Scientist: The target is a DUF2849 domain-containing protein from a Pseudomonadota bacterium: MVPEEIPMARMVITGNRLHDGAVVWRDPDGNWSRDIADAAIYLTGGQLAKDLDAGRLEEASGLIIGVYEVEVESRDSHVAPARLRERIRAGGPTILFA

The starting antibody Fv, numbered sequentially along each chain, is: VH: EVQLVESGGGLVQPGGSLRLSCAASGFTVSNYIMHWVRQAPGKGLEWVAYISTFLELISYADSVKGRFTISADTSKNTAYLQMNSLRAEDTAVYYCARDKHDGVVILRRSLAYWGQGTLVTVSS VL: DIQMTQSPSSLSASVGDRVTITCRASQSVNNRVAWYQQKPGKAPKLLIYSASRLYSGVPSRFSGSRSGTDFTLTISSLQPEDFATYYCQQSDSKYPPTFGQGTKVEIK

This is the structural model for those sequences.
Amino acid sequence: MVPEEIPMARMVITGNRLHDGAVVWRDPDGNWSRDIADAAIYLTGGQLAKDLDAGRLEEASGLIIGVYEVEVESRDSHVAPARLRERIRAGGPTILFA
Amino acid sequence: EVQLVESGGGLVQPGGSLRLSCAASGFTVSNYIMHWVRQAPGKGLEWVAYISTFLELISYADSVKGRFTISADTSKNTAYLQMNSLRAEDTAVYYCARDKHDGVVILRRSLAYWGQGTLVTVSS
Amino acid sequence: DIQMTQSPSSLSASVGDRVTITCRASQSVNNRVAWYQQKPGKAPKLLIYSASRLYSGVPSRFSGSRSGTDFTLTISSLQPEDFATYYCQQSDSKYPPTFGQGTKVEIK
Repeated sequence: MVPEEIPMARMVITGNRLHDGAVVWRDPDGNWSRDIADAAIYLTGGQLAKDLDAGRLEEASGLIIGVYEVEVESRDSHVAPARLRERIRAGGPTILFA
Repeated sequence: EVQLVESGGGLVQPGGSLRLSCAASGFTVSNYIMHWVRQAPGKGLEWVAYISTFLELISYADSVKGRFTISADTSKNTAYLQMNSLRAEDTAVYYCARDKHDGVVILRRSLAYWGQGTLVTVSS
Repeated sequence: DIQMTQSPSSLSASVGDRVTITCRASQSVNNRVAWYQQKPGKAPKLLIYSASRLYSGVPSRFSGSRSGTDFTLTISSLQPEDFATYYCQQSDSKYPPTFGQGTKVEIK
């Protein structure tokens, strides 16, 4: 059961929509949302890698570009990127809520 | 196989307290958002609360805020609902439930796994 | 909070009938609506998620659709095991989950 007990960094998958450049987040159903609150938060590296591969195949279609993983943290019932660069990308500096 | 088993229901007087348990098997409770949903006799479904220990998130319905407390014990793989200051309108079957997604935690709550429920009756 | 207004509250139908149940959200929830079936004395079962996606093991006679804030559950040819109560639920992450009032489908 060791692989199922993952005290991992909390990871989400992001990219940009090609047609408008919007920052988007992959939800658990494989759709892309502008709201990070819809993002799937990965418990295991295996599931993360599988869904990254799927997102990169969508990248080849040209609808979503720049697919990669981002660490997130919880803040008062909300999820926000852990690193400043990613918070800025997501919508600029966020004081209390993203 | 995912299984959820509720317990702790019973008859209690108004103003009293009960603690409900949701024992989980086939998955680790701390890796998912766990929900309580209730159904008054002959009525519809009403969401009560959720907890995610992994995300450190808790939320309550307005009707129970300040009276109910949701928690989880990872060592027992069990979620709890502590119900205080019970009222007649809290009479219901209480279900615990889990999201359909395996391997991910999500804030969207399409509830695929349900226990069979435990009856709480609040009556003089 | 988001209110889900479900209609009708009950309906009578025969085996083989096409049944349609509607749910309206009080504001936009995108496609974040689920549908459940519940039989007396049993826990609800998930049928549809994300407005139109069929949950694993659910018969293909069940379908869901969205038009703006209106959501529809359709049973294309009602079977004896489909006599139950049906609930919609919004699952938008910005709001507490809320259910419609339910629709009881009864044998005619």

Where do they meet?

Colleague: All structures and effects on binding here are model predictions, not measurements. The site combines an acidic patch (target Asp27, Asp29, Asp35 and Asp38) with a largely hydrophobic stretch from Ala40 to Leu43. CDR-H3 runs along that stretch, CDR-H2 reaches target Arg10 and Ser74, and VL faces the acidic patch.

Scientist: What does VL tyrosine 49 to histidine do?

Colleague: It is predicted to be tolerated. This framework tyrosine rests against target Asp29, while histidine only grazes it, so that packing seems dispensable. The starting design remains the parent.

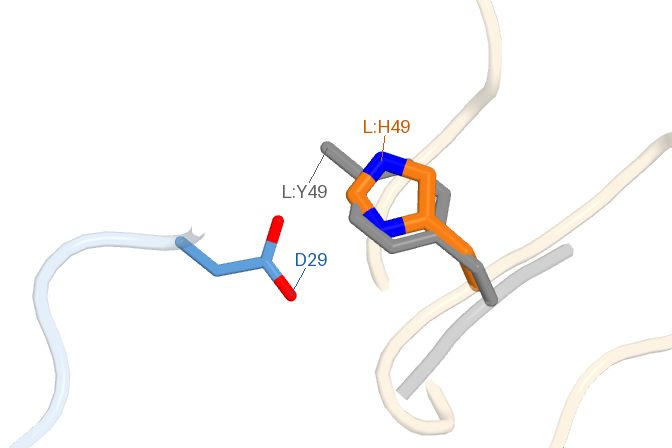
VL tyrosine 49 to histidine beside target Asp29, with the old side chain gray, the new one orange and target residues blue. Dashes in these pictures mark polar contacts in a single prediction; only those that persist from model to model count as bonds in the text.

Scientist: And VH glycine 103 to serine, in CDR-H3?

Colleague: Predicted affinity is about the same. Glycine's backbone hydrogen bond to target Leu43 disappears, as does some VL packing on target Ala37 and Asp38, at no evident cost. Glycine stays.

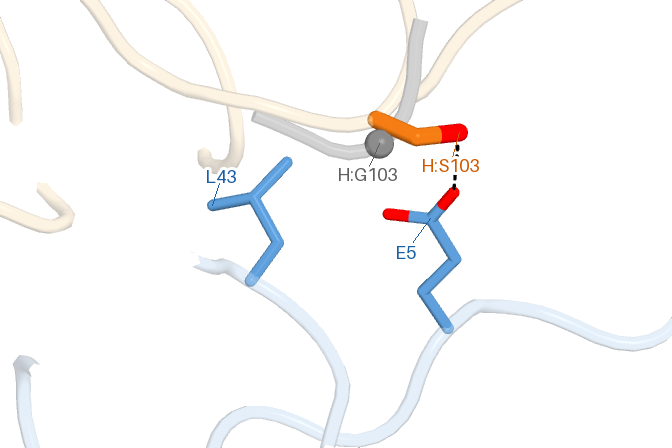
VH glycine 103 to serine, with target Glu5 and Leu43.

Scientist: How about VH isoleucine 106 to threonine?

Colleague: That is a predicted gain, and it becomes the parent. Isoleucine packs on target Pro28 and Ala40; threonine keeps only Pro28. However, VH Arg108 now lies against target Asp38, and VL Ser93 hydrogen-bonds to the backbone of target Ala37. A smaller, polar side chain may let the antibody settle closer to this acidic region.

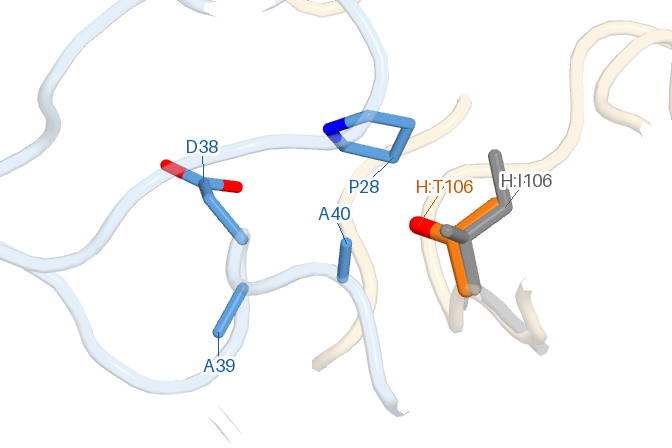
VH isoleucine 106 to threonine, with target Pro28, Asp38, Ala39 and Ala40.

Scientist: What about its neighbor, VH valine 105 to arginine?

Colleague: The predicted loss is large, so valine stays. Valine pairs its backbone with target Ile41 and packs on Leu43. With arginine, the model cannot place the antibody with confidence. A long, charged side chain probably suits this hydrophobic spot poorly.

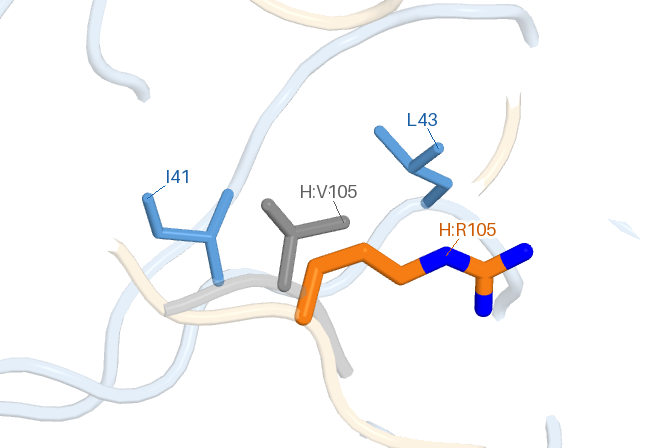
VH valine 105 to arginine, with target Ile41 and Leu43.

Scientist: Suppose we combine VH leucine 55 to serine, VH valine 105 to leucine and VL lysine 94 to histidine.

Colleague: The set scores far below the parent and is dropped. VH Ser55 loses leucine's packing on target Ile41 and its backbone hydrogen bond to Ser74. VL His94 gives up a salt bridge with target Asp35. VH Leu105 still pairs with target Ile41, but the pose shifts, breaking the salt bridge from VH Glu56 to target Arg10. No single mutation can be blamed.

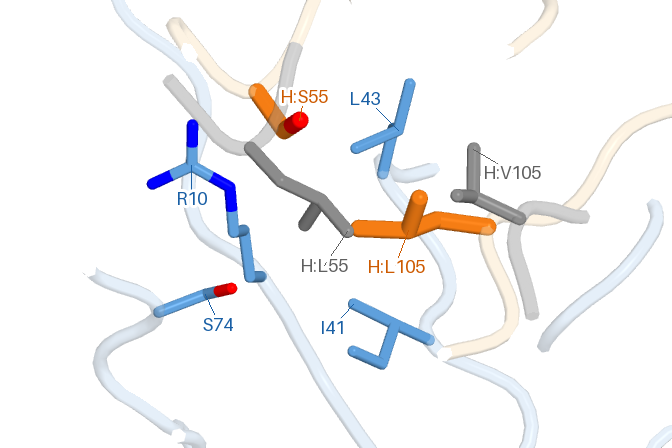
VH valine 105 to leucine and leucine 55 to serine, with target Arg10, Ile41, Leu43 and Ser74.

Scientist: What happens with VL lysine 94 to tyrosine alone?

Colleague: The predicted effect is neutral, and lysine stays. Tyrosine trades the salt bridge with target Asp35 for packing on Ala37 and His78, which suggests that this charge pair is replaceable.

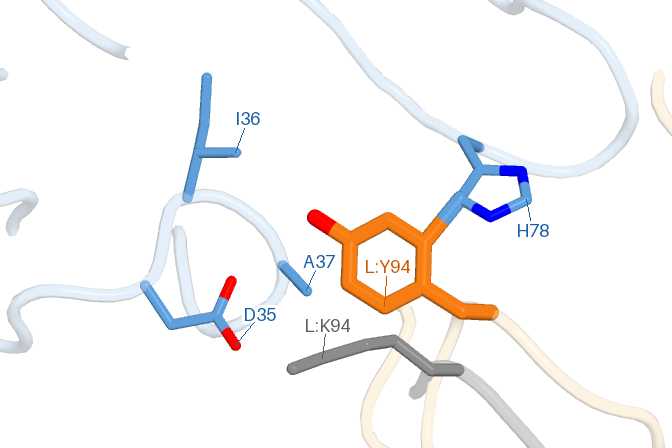
VL lysine 94 to tyrosine, with target Asp35, Ile36, Ala37 and His78.

Scientist: How does a trial of VH threonine 53 to leucine, VL alanine 51 to threonine and VL aspartate 92 to tyrosine fare?

Colleague: It scores level with the parent and is not kept. None of the original residues touches the target steadily. Of the replacements, only VL Tyr92 brushes it, at Asp35.

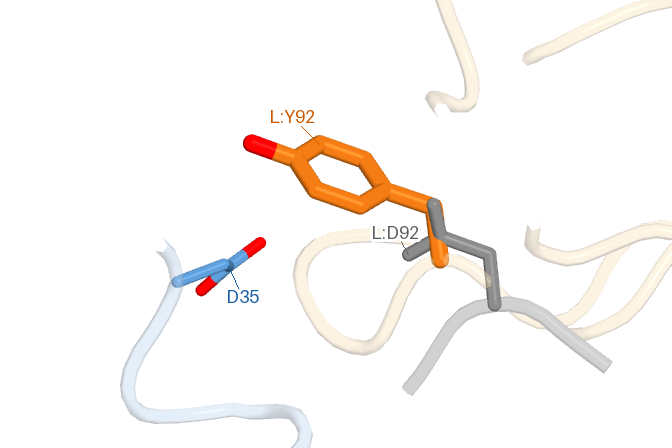
VL aspartate 92 to tyrosine, with target Asp35.

Scientist: And VH leucine 107 to isoleucine?

Colleague: Predicted affinity hardly moves, so leucine remains. Isoleucine turns a glancing contact with target Val79 into packing, but VH Arg108 stops packing on target Asp38. The changes may cancel.

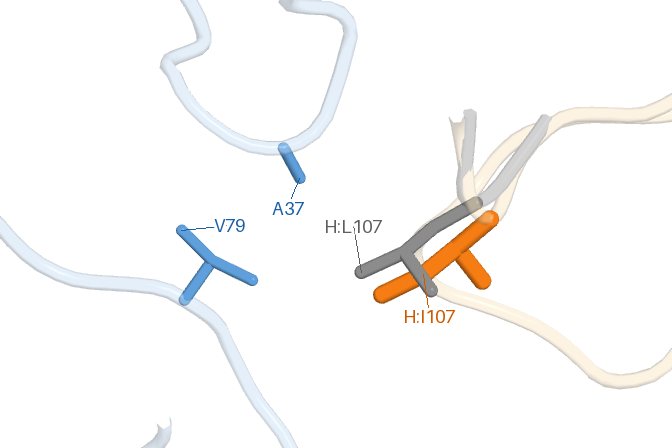
VH leucine 107 to isoleucine, with target Ala37 and Val79.

Scientist: In CDR-H1, what does VH asparagine 31 to leucine do?

Colleague: It is predicted to be advantageous and is carried forward. Asparagine packs on target Leu43; leucine reaches both Leu43 and Pro7, nonpolar partners that probably suit it better than an amide. VH Phe54 also gains target Pro7, and VH Val105 packs on target Ile41, although VL Ser93 loses its hydrogen bond.

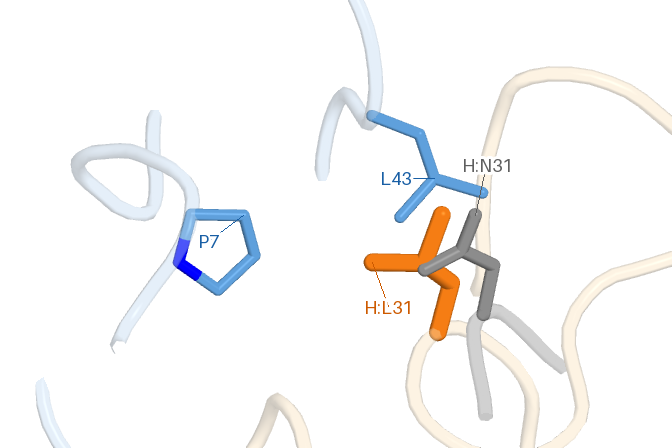
VH asparagine 31 to leucine, with target Pro7 and Leu43.

Scientist: What of VH isoleucine 33 to phenylalanine, VH glycine 103 to glutamine and VL asparagine 30 to glycine?

Colleague: Predicted affinity is higher, and all three enter the parent. VH Gln103 retains the backbone bond to target Leu43, adds a hydrogen bond to Thr44 and packs on Gln47. VH Thr106 also bonds to the backbone of target Ala37. The other two positions make no steady contact before or after, so glutamine is a plausible contributor, though this trial does not isolate it.

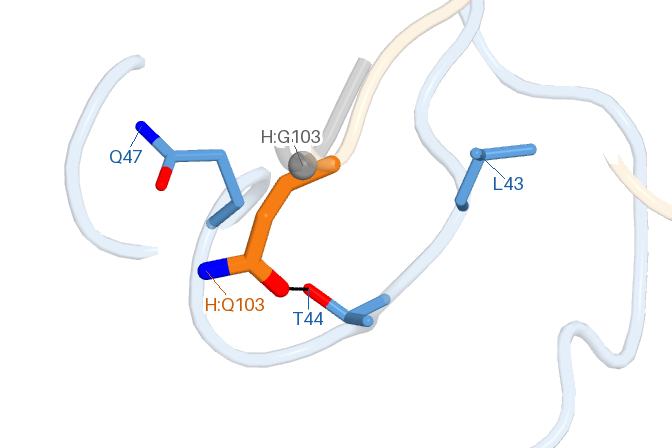
VH glycine 103 to glutamine, with target Leu43, Thr44 and Gln47.

Scientist: Does VH glutamate 56 to aspartate matter?

Colleague: It is predicted to be tolerated, without a gain, so glutamate stays. Both acids form a salt bridge with target Arg10, which apparently accepts either length.

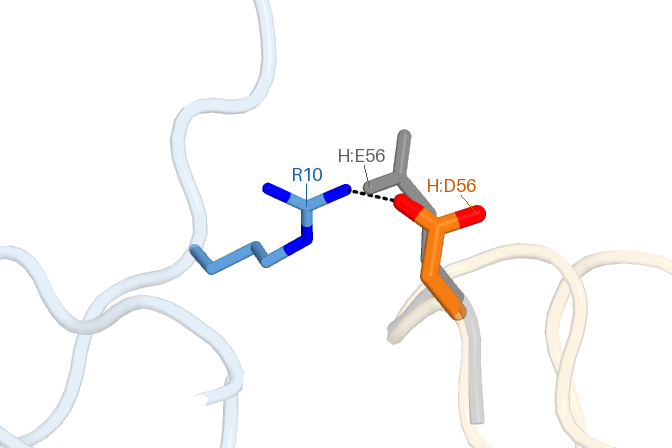
VH glutamate 56 to aspartate, with target Arg10.

Scientist: How about three VH mutations: tyrosine 32 to leucine, tyrosine 50 to leucine and arginine 109 to histidine?

Colleague: The predicted effect is positive, making this the parent. Direct contacts do not explain it: VH Leu32 largely loses tyrosine's packing on target Leu43, and the other two positions have no steady contact either way. CDR-H3 may be settling differently. VH Leu107 gains a backbone hydrogen bond with target Ala37 and VH Arg108 packs on target Asp27, while VH Gln103 loses its bond to target Leu43.

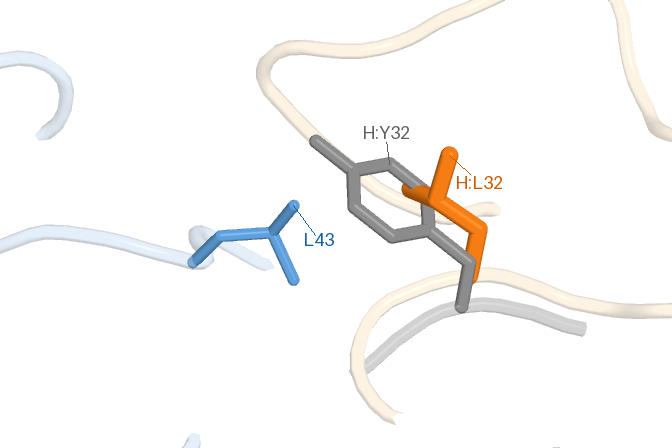
VH tyrosine 32 to leucine, with target Leu43.

Scientist: And VH threonine 53 to leucine, now by itself?

Colleague: It scores about the same as the parent and is set aside. Neither side chain makes steady contact with the target.

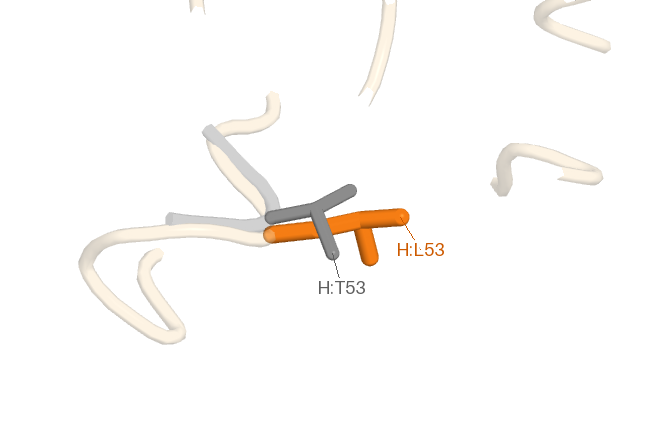
VH threonine 53 to leucine, with no target residue close enough to show.

Scientist: What about VH threonine 28 to serine?

Colleague: No real change is predicted, and threonine stays. This CDR-H1 position lacks steady target contact with or without the methyl group.

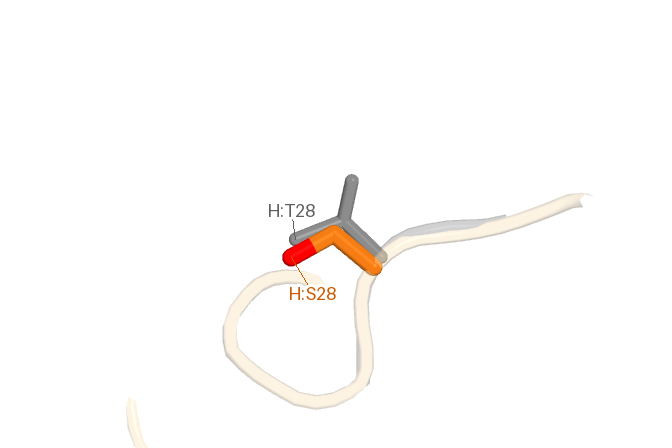
VH threonine 28 to serine, with no target residue near enough to draw.

Scientist: What follows from VH leucine 57 to glutamate, VH lysine 100 to arginine and VL tyrosine 49 to histidine?

Colleague: A predicted loss, so the parent stands. VH Glu57 adds hydrogen bonds to target Ser77, VH Arg100 strengthens a faint contact with target Asp29 into a salt bridge, and VL His49 skims Asp29 as tyrosine does. Yet VH Leu55 loses its backbone bond to target Ser74, and VH Thr106 its bonds to target Ala37 and Asp38. The new polar contacts may come at the expense of more useful ones. Histidine was tolerated earlier, which casts suspicion on the VH pair without separating them.

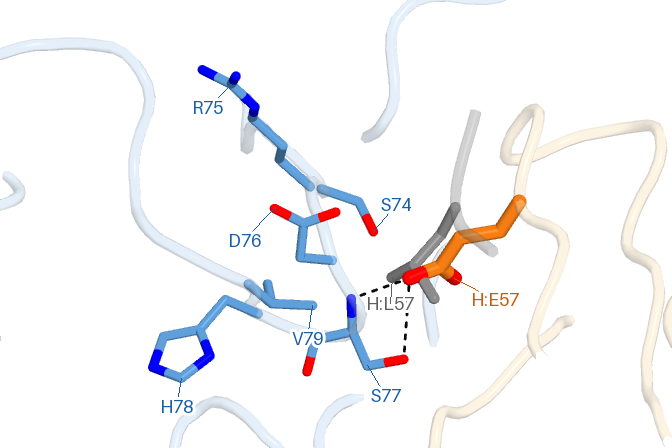
VH leucine 57 to glutamate, with target residues Ser74 through Val79.

Scientist: And VH glutamine 103 to tyrosine?

Colleague: Predicted affinity is lower, so glutamine stays. Both pack on target Gln47, leaving the loss unexplained by contacts. Since serine was tolerated in place of glycine, the rigid ring's bulk may be the difficulty.

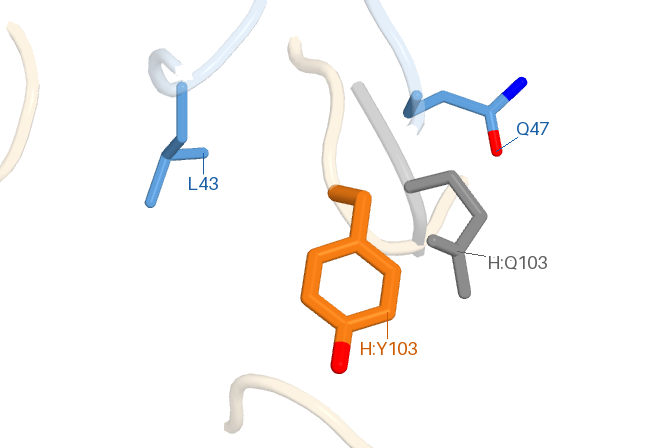
VH glutamine 103 to tyrosine, with target Leu43 and Gln47.

Scientist: What does VH arginine 108 to tyrosine do?

Colleague: It is predicted to be damaging and is not kept. Arginine forms salt bridges with target Asp27, Asp29 and Asp38, whereas tyrosine merely packs on Pro28 and Asp38. VH Thr106 also loses its hydrogen bonds to the target backbone from Ala37 to Ala39. The positive charge probably both complements the patch and holds the loop in place.

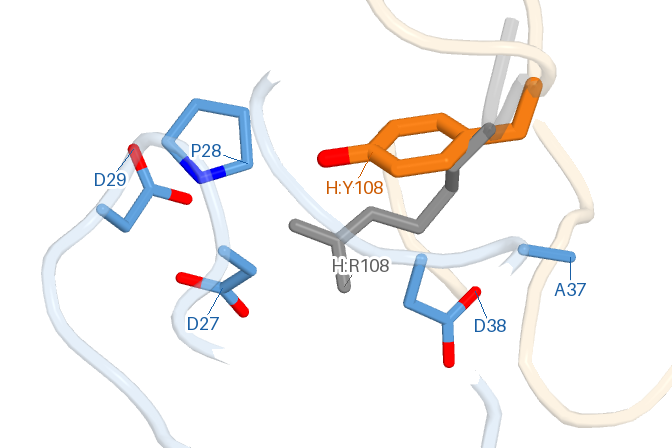
VH arginine 108 to tyrosine, with target Asp27, Pro28, Asp29, Ala37 and Asp38.

Scientist: Which design is best overall?

Colleague: The one with VH Leu31, Leu32, Phe33, Leu50, Gln103, Thr106 and His109, plus VL Gly30. It scores far above the start, with a confident predicted interface: VH: EVQLVESGGGLVQPGGSLRLSCAASGFTVSLLFMHWVRQAPGKGLEWVALISTFLELISYADSVKGRFTISADTSKNTAYLQMNSLRAEDTAVYYCARDKHDQVVTLRHSLAYWGQGTLVTVSS VL: DIQMTQSPSSLSASVGDRVTITCRASQSVGNRVAWYQQKPGKAPKLLIYSASRLYSGVPSRFSGSRSGTDFTLTISSLQPEDFATYYCQQSDSKYPPTFGQGTKVEIK

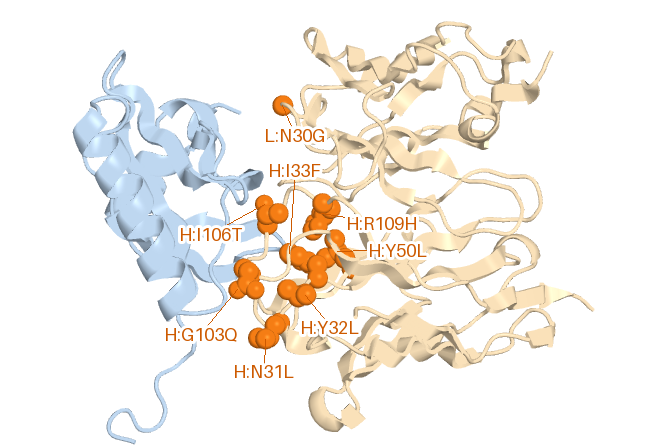
The final complex, with the target pale blue, the antibody pale orange and side chains that differ from the start as orange spheres.

Scientist: So what does this target want from a binder?

Colleague: The predictions favor positive charge at the acidic patch, notably VH Arg108, accompanied by VL Arg32 and Arg53. Beside it, they favor small, polar VH Thr106, which bonds to the target backbone. Around target Ile41 and Leu43, they favor nonpolar side chains: VH Val105, with its backbone pairing, and Leu31, alongside Phe54 and Leu55. Either acid at VH 56 serves target Arg10, and glutamine fits at VH 103.

They argue against arginine at VH 105, tyrosine at VH 103 or 108, and combinations that disturb the backbone hydrogen bonds of CDR-H2 and CDR-H3, even when these add polar contacts elsewhere.